Side-chain swaps in a nanobody against a cyanobacterial DUF309 protein

The target was a DUF309 domain-containing protein from Cyanophyceae. Its binding site lay almost entirely on helices and mixed aromatic and aliphatic surfaces with polar side chains.

Target sequence: MDTEIPEEFWQGIDQFNQSDFYACHDTLEAIWIEAPVLDKNFYQGILQIAVGLYHLGNHNWRGAVILMGEGLNRLSNYQPDYHGIDVEQLIDETSEFLGQVQQIGTDRVSQIVLIPTSSEGQIFLRPPIIQKVQSSA

Starting nanobody sequence: QVQLQESGGGLVQAGGSLRLSCAASGYTFSNAYMAWYRQAPGKEREFVAAIYGLSITYYADSVKGRFTISRDNAKNTVYLQMNSLKPEDTAVYYCAAARGLGFDVNFYWGQGTQVTVSS

A model of the two together, with the target as the first chain:
Amino acid sequence: MDTEIPEEFWQGIDQFNQSDFYACHDTLEAIWIEAPVLDKNFYQGILQIAVGLYHLGNHNWRGAVILMGEGLNRLSNYQPDYHGIDVEQLIDETSEFLGQVQQIGTDRVSQIVLIPTSSEGQIFLRPPIIQKVQSSA
Amino acid sequence: QVQLQESGGGLVQAGGSLRLSCAASGYTFSNAYMAWYRQAPGKEREFVAAIYGLSITYYADSVKGRFTISRDNAKNTVYLQMNSLKPEDTAVYYCAAARGLGFDVNFYWGQGTQVTVSS
């Protein structure tokens, strides 16, 4: 059964990729509320990853690891791609990122930065990026 | 009301094995976050292992290769198989479960079960 994505979806994706995770959550939550049953986990999976990254930026290790992992789990049934999103790539990047966050642990969460830095005592982790699949002409 | 109950702790010789269980009630965590943490006397509670769904697992470096987390969704239960135990594994082990609610996370703890590894 085919479903359609709202136009606002791509705004949410752009917000995610610009690290505007709070706005990404708001955009995708609004879509999620009215989404068809088949798509609810797709939107919720992405927005949970965004909220996890938001929490990490605020040094909330538990919020980060729990929500990113739940988002990964919700997206697992949408591989390899769905609604023009390379879901397999998103899962792979987020899973690697989440492993790094868990290895760093709560004691060092305040040292994590999501943008490149030369400052001593900071740990740069590159956030996942949502990629589109090639559409047919 | 969510409740988590650990069992399976005890006294074991170094090099031995134990299997911890944690049964959840009041909410079904069948594909959500469940985890084990531990707290040794005078130390902060530390992460041990986590499982999301059936197969997405993470381990603290200190236990990787020795401990295995798994779950039985039919029993709403998570397990920790602990092999090659060392005295430094001595701690109270806590089961944890969580659910996301928008920006918030509800995090639930069990009561803990003592694991003591003698040399």

All structures and outcomes were model predictions, and experiments might give different results. Residues were numbered sequentially along each chain, without an antibody scheme. Each trial made swaps in the parent sequence, the best binder up to that point.

1. Swapping A to H at position 32, Y to S at position 52 and F to I at position 103 was predicted to be severely damaging. In CDR2, Y52 had hydrogen-bonded to the backbone of target V65. In CDR3, F103 had rested against target Y22, H25, V51 and Y54, whereas A32 in CDR1 only grazed target E70. No reliable complex emerged, plausibly because two aromatic anchors were removed together.

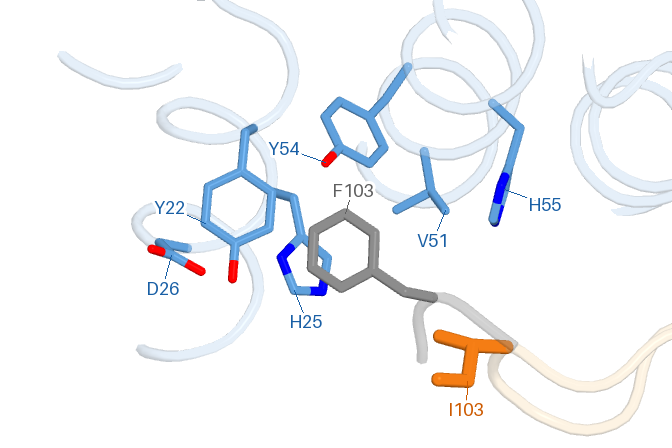
F to I at position 103, with the old side chain gray, the new one orange and target residues, including Y22, H25 and Y54, blue. Only one of the repeated predictions is pictured each time, with dashes for its possible hydrogen bonds; a bond that most other predictions lack is treated as absent in the text.

2. Y to N at position 52 with Y to F at position 58 was predicted to be highly damaging. The binder could not be placed with confidence. F kept the ring that had covered target L98, G99 and Q102 but lacked the hydroxyl that bonded to S95, while N gave up a ring altogether.

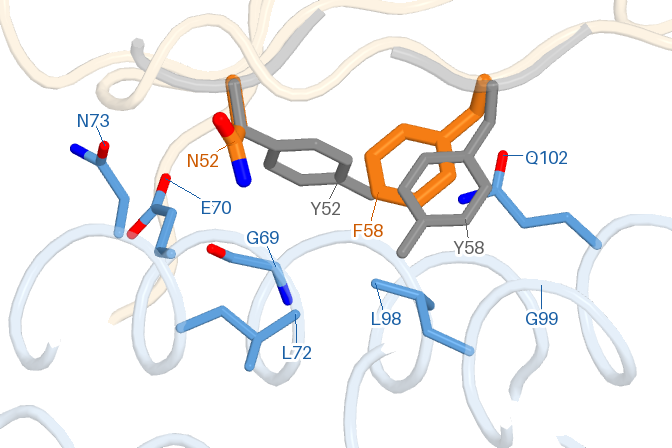
Y to F at position 58 and Y to N at position 52, overlaid on the parent pose near target G69, L98 and Q102.

3. A to N at position 50 and F to W at position 103 were predicted to be advantageous, and both entered the parent sequence. The N50 amide turned a marginal contact with target Q102 into a hydrogen bond. W103 kept the earlier packing and backbone bond to target H55, adding a hydrogen bond to H25. Either gain might have outweighed the lost backbone bond from binder N31 to target N73.

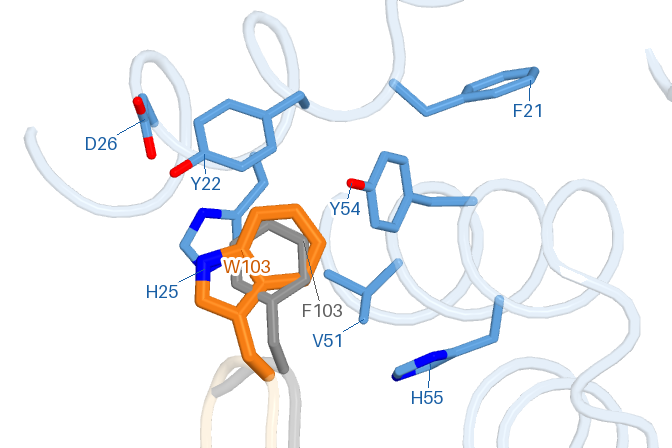
F to W at position 103, among target Y22, H25, Y54 and H55.

4. The prediction for Y to W at position 33 with G to L at positions 100 and 102 was strongly damaging. Binder Y33 had leaned on target I66, and both CDR3 glycines had brushed target L67. No dependable pose was found; the added bulk may have crowded the helix or distorted the loop.

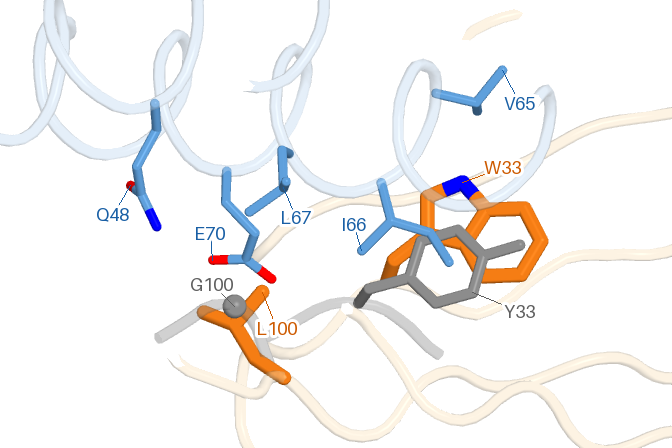
Y to W at position 33 and G to L at position 100, near target I66, L67 and E70.

5. Y to K at position 33 and G to A at position 100 were predicted to be severely damaging. The binding geometry became uncertain. A charge would be a poor partner for target I66, and even a methyl group might have disturbed the loop near target E70, but neither swap was tested alone.

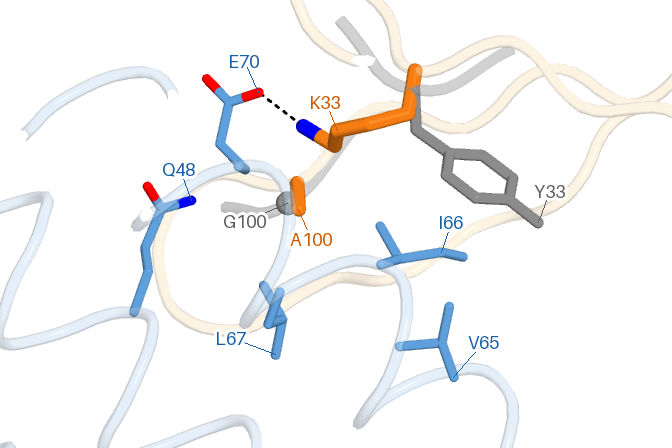
Y to K at position 33 and G to A at position 100, near target I66 and E70.

6. Combining G to Q at position 53, I to Y at position 56 and V to Q at position 105 was predicted to be very damaging. Binder G53 had skimmed target N73, I56 had met target L72 and N73, and V105 had covered target I66 and L67. An amide probably suited that last, nonpolar patch poorly, although no trustworthy structure was available to show it.

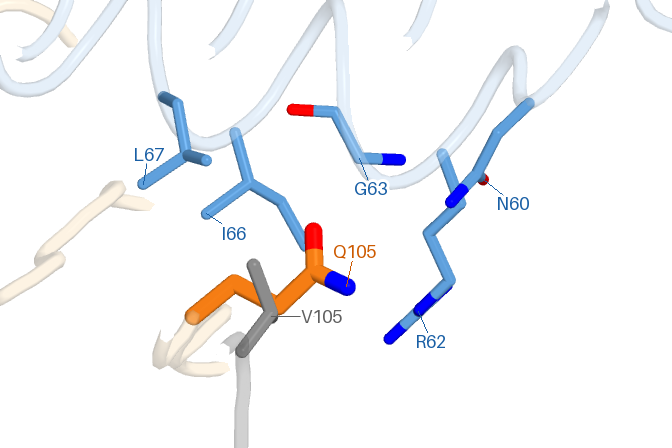
V to Q at position 105, beside target I66 and L67.

7. N to H at position 50 with W to F at position 103 was predicted to be strongly damaging. The swaps replaced side chains that had hydrogen-bonded to target Q102 and H25, and left no convincing pose. Since the starting binder had accommodated F103, suspicion fell on the bulkier, more rigid H50.

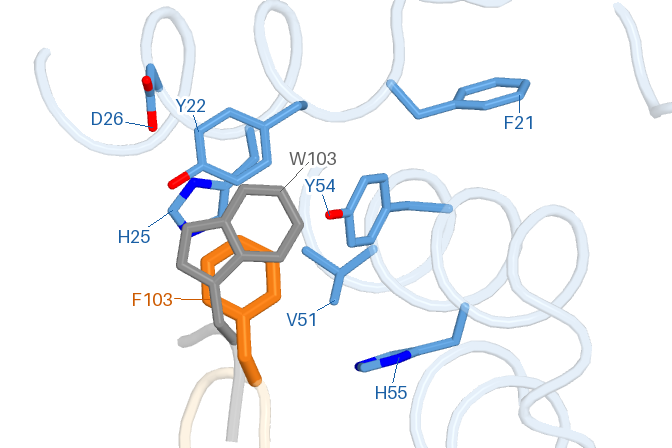
W to F at position 103, among target Y22, H25 and Y54.

8. On its own, Y to F at position 58 was predicted to be advantageous and was carried forward. The hydrogen bonds to target S95 gave way to packing, and the ring still covered L98, G99 and Q102. Binder Y52 lost contact with target I66 and E70. Perhaps the hydroxyl's bonds had not repaid the cost of shedding water. The result also implicated position 52 in trial 2.

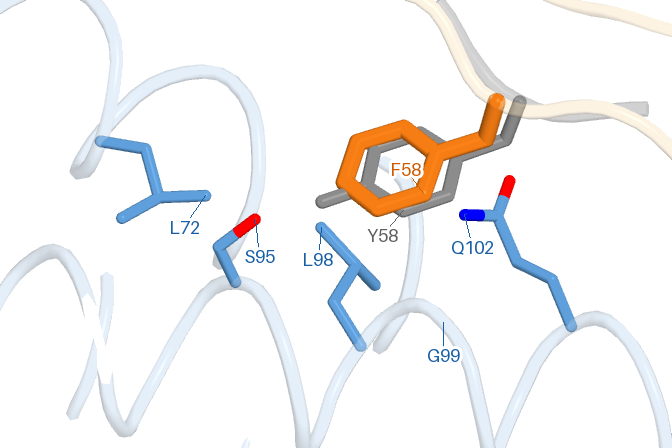
Y to F at position 58, against target S95, L98, G99 and Q102.

9. Together, Y to N at position 52, G to A at position 102 and F to G at position 107 were predicted to be highly damaging. No clear binding mode remained. Binder Y52 had covered target G69 and L98, and F107 had covered target R62 and I66, so lost aromatic packing was a likely cause.

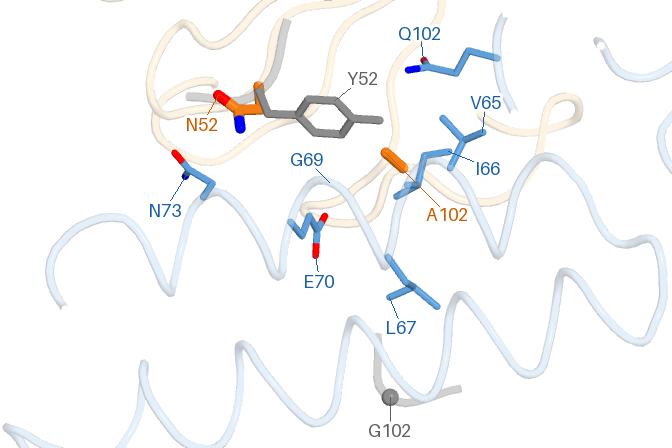
Y to N at position 52 and G to A at position 102, overlaid on the parent pose near target V65, L67 and G69.

10. Y to E at position 52 with G to A at position 102 was predicted to be severely damaging. The complex could not be modelled reliably. A carboxylate could not donate the tyrosine's hydrogen bond to the backbone of target V65, and alanine may have crowded target V51 and L67.

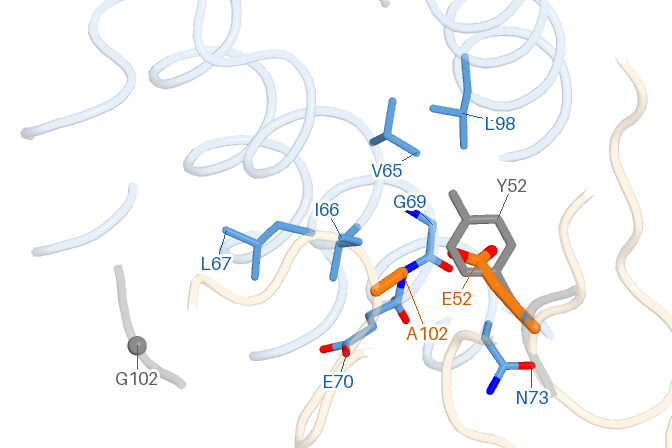
Y to E at position 52 and G to A at position 102, overlaid on the parent pose near target V65, L67 and L98.

11. A to G at position 98 was predicted to be tolerated, with essentially no change, and was not kept. Removing the methyl group loosened contact with target I66, while binder Y33 gained possibly compensating packing against target V65.

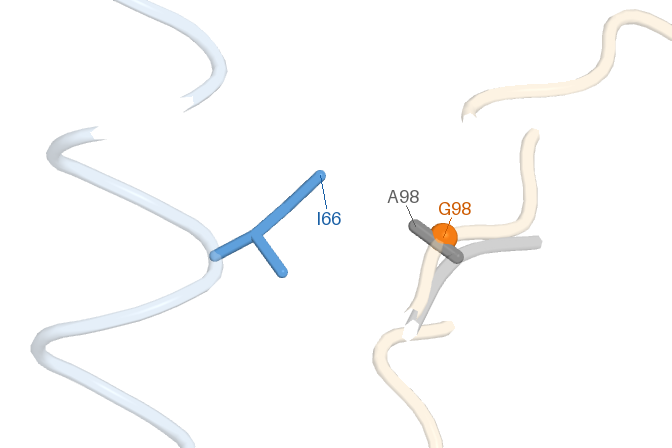
A to G at position 98, beside target I66.

12. A to G at position 98, W to F at position 103 and V to I at position 105 were predicted to be advantageous, giving a new parent sequence. The longer I105 reached target R62 and G63 as well as I66 and L67. F103 kept the tryptophan's packing partners, and G98 only brushed the target. Fuller coverage by isoleucine was a reasonable explanation, though that swap was never isolated.

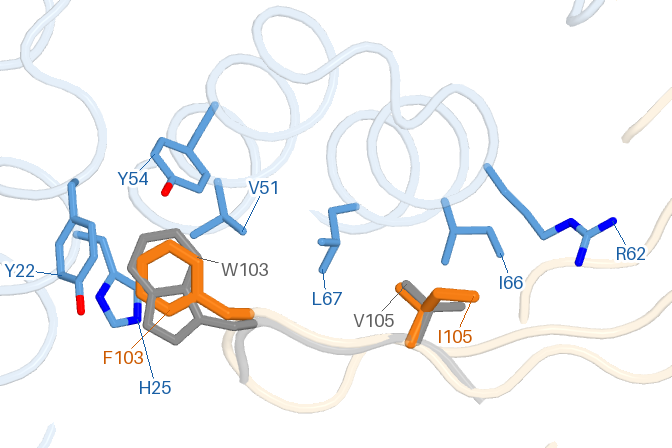
W to F at position 103 and V to I at position 105, near target Y22, Y54, R62 and I66.

13. Y to L at position 52, I to Y at position 56 and D to V at position 104 were predicted to be very damaging. L52 still touched target V65 and G69 but lost the backbone bond and L98. Y56 gained a bond to target S95, yet framework Y37 and F47 parted from target W61 and Q102, respectively. Position 104 made no lasting contact either way. Hydrophobicity alone seemed insufficient at position 52.

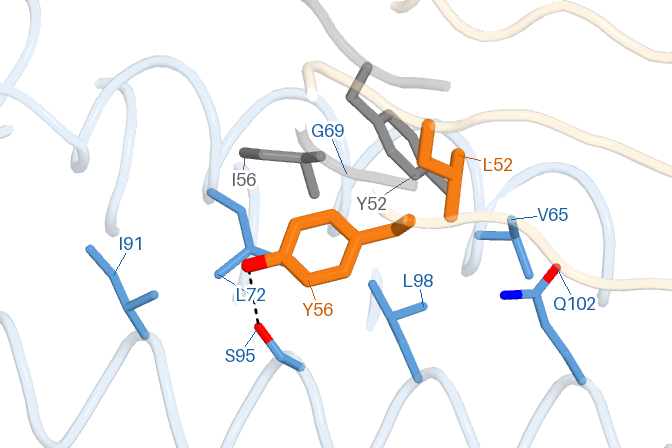
Y to L at position 52 and I to Y at position 56, near target V65, L72 and S95.

14. The prediction for N to S at position 50 with F to P at position 58 was damaging. Serine preserved the bond to target Q102, but proline scarcely reached the helix that the aromatic ring had covered, probably the greater loss. Binder D61 also lost its side-chain bond and packing with target Q103.

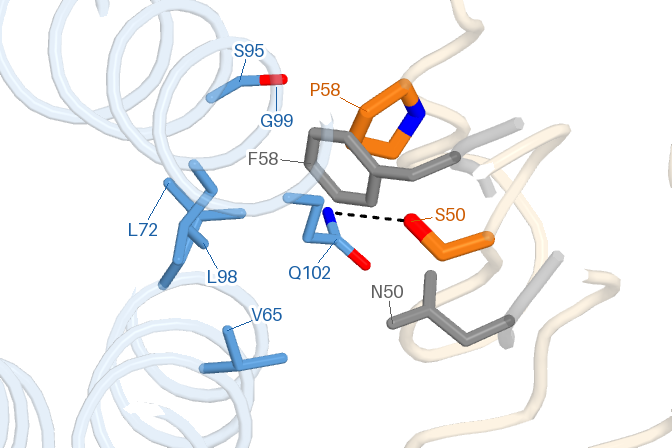
F to P at position 58 and N to S at position 50, near target S95, G99 and Q102.

15. Y to P at position 52, alone, was predicted to be damaging. Proline touched target V65 and L98 but gave up G69 and the bond to the V65 backbone. New backbone bonds from binder N31 and L54 to target N73 apparently did not compensate.

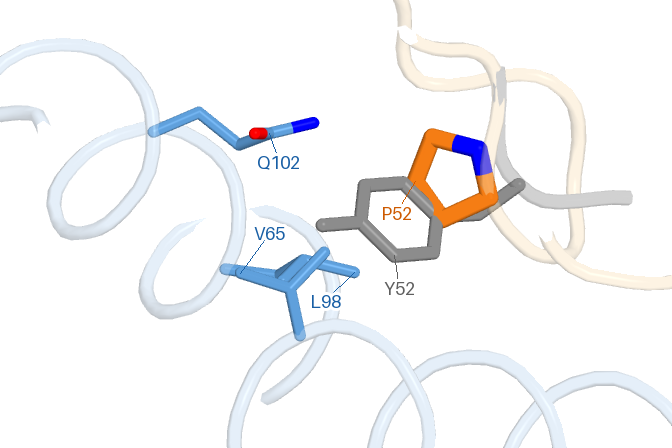
Y to P at position 52, with the parent overlaid on the variant's pose near target V65, L98 and Q102.

16. Y to H at position 52, R to K at position 99 and F to H at position 103 were predicted to be strongly damaging. H52 lost target L98 and the V65 bond, H103 lost target V51 and Y54, and position 99 stayed peripheral. The smaller, more polar rings appeared to fill both sites poorly.

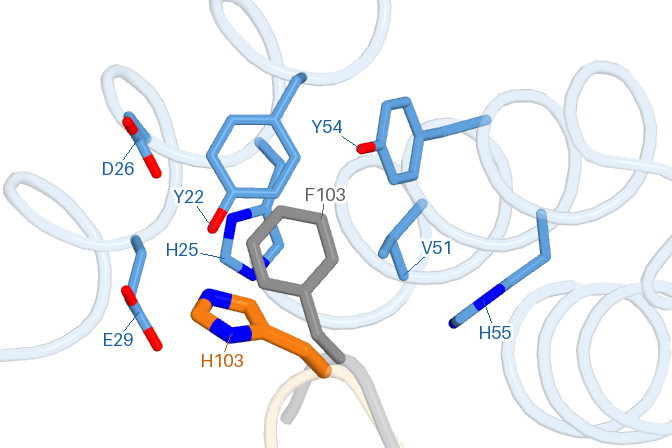
F to H at position 103, among target Y22, H25, V51 and Y54.

17. Returning F to Y at position 58 was predicted to be damaging. The hydrogen bonds to target S95 reappeared, while binder D61 lost packing against target Q103. This mirrored trial 8 and suggested that a hydrogen bond could form without yielding a net benefit.

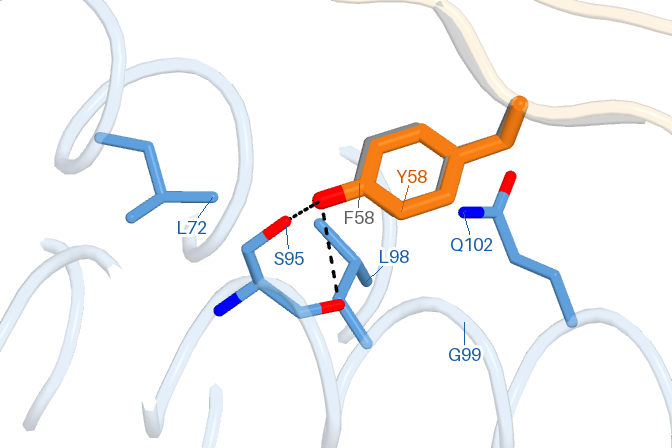
F to Y at position 58, against target S95, L98 and Q102.

The best design came from trial 12 and was predicted to be far better than the start, from which it differed by N50, F58, G98 and I105.

Final sequence: QVQLQESGGGLVQAGGSLRLSCAASGYTFSNAYMAWYRQAPGKEREFVANIYGLSITFYADSVKGRFTISRDNAKNTVYLQMNSLKPEDTAVYYCAAGRGLGFDINFYWGQGTQVTVSS

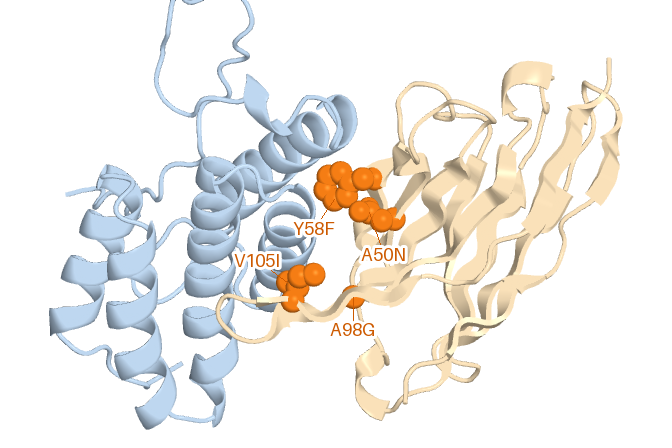
The final complex, with the target pale blue, the binder pale orange and side chains that differ from the start as orange spheres.

Overall, the predictions favored three aromatic anchors on the binder: Y52 to pack and bond to the backbone of target V65, F58 to cover the helix around target L98, and F or W at position 103 among target Y22, H25, V51 and Y54. Grouped swaps more tentatively supported a small hydrogen-bonding residue at position 50, an aliphatic one at 105, and Y33 and F107 around target I66. The predictions argued against replacing Y52, placing Y or P at position 58, adding polarity beside target I66, or enlarging binder G100 and G102, although only the swaps to P52 and Y58 were shown to be damaging in isolation.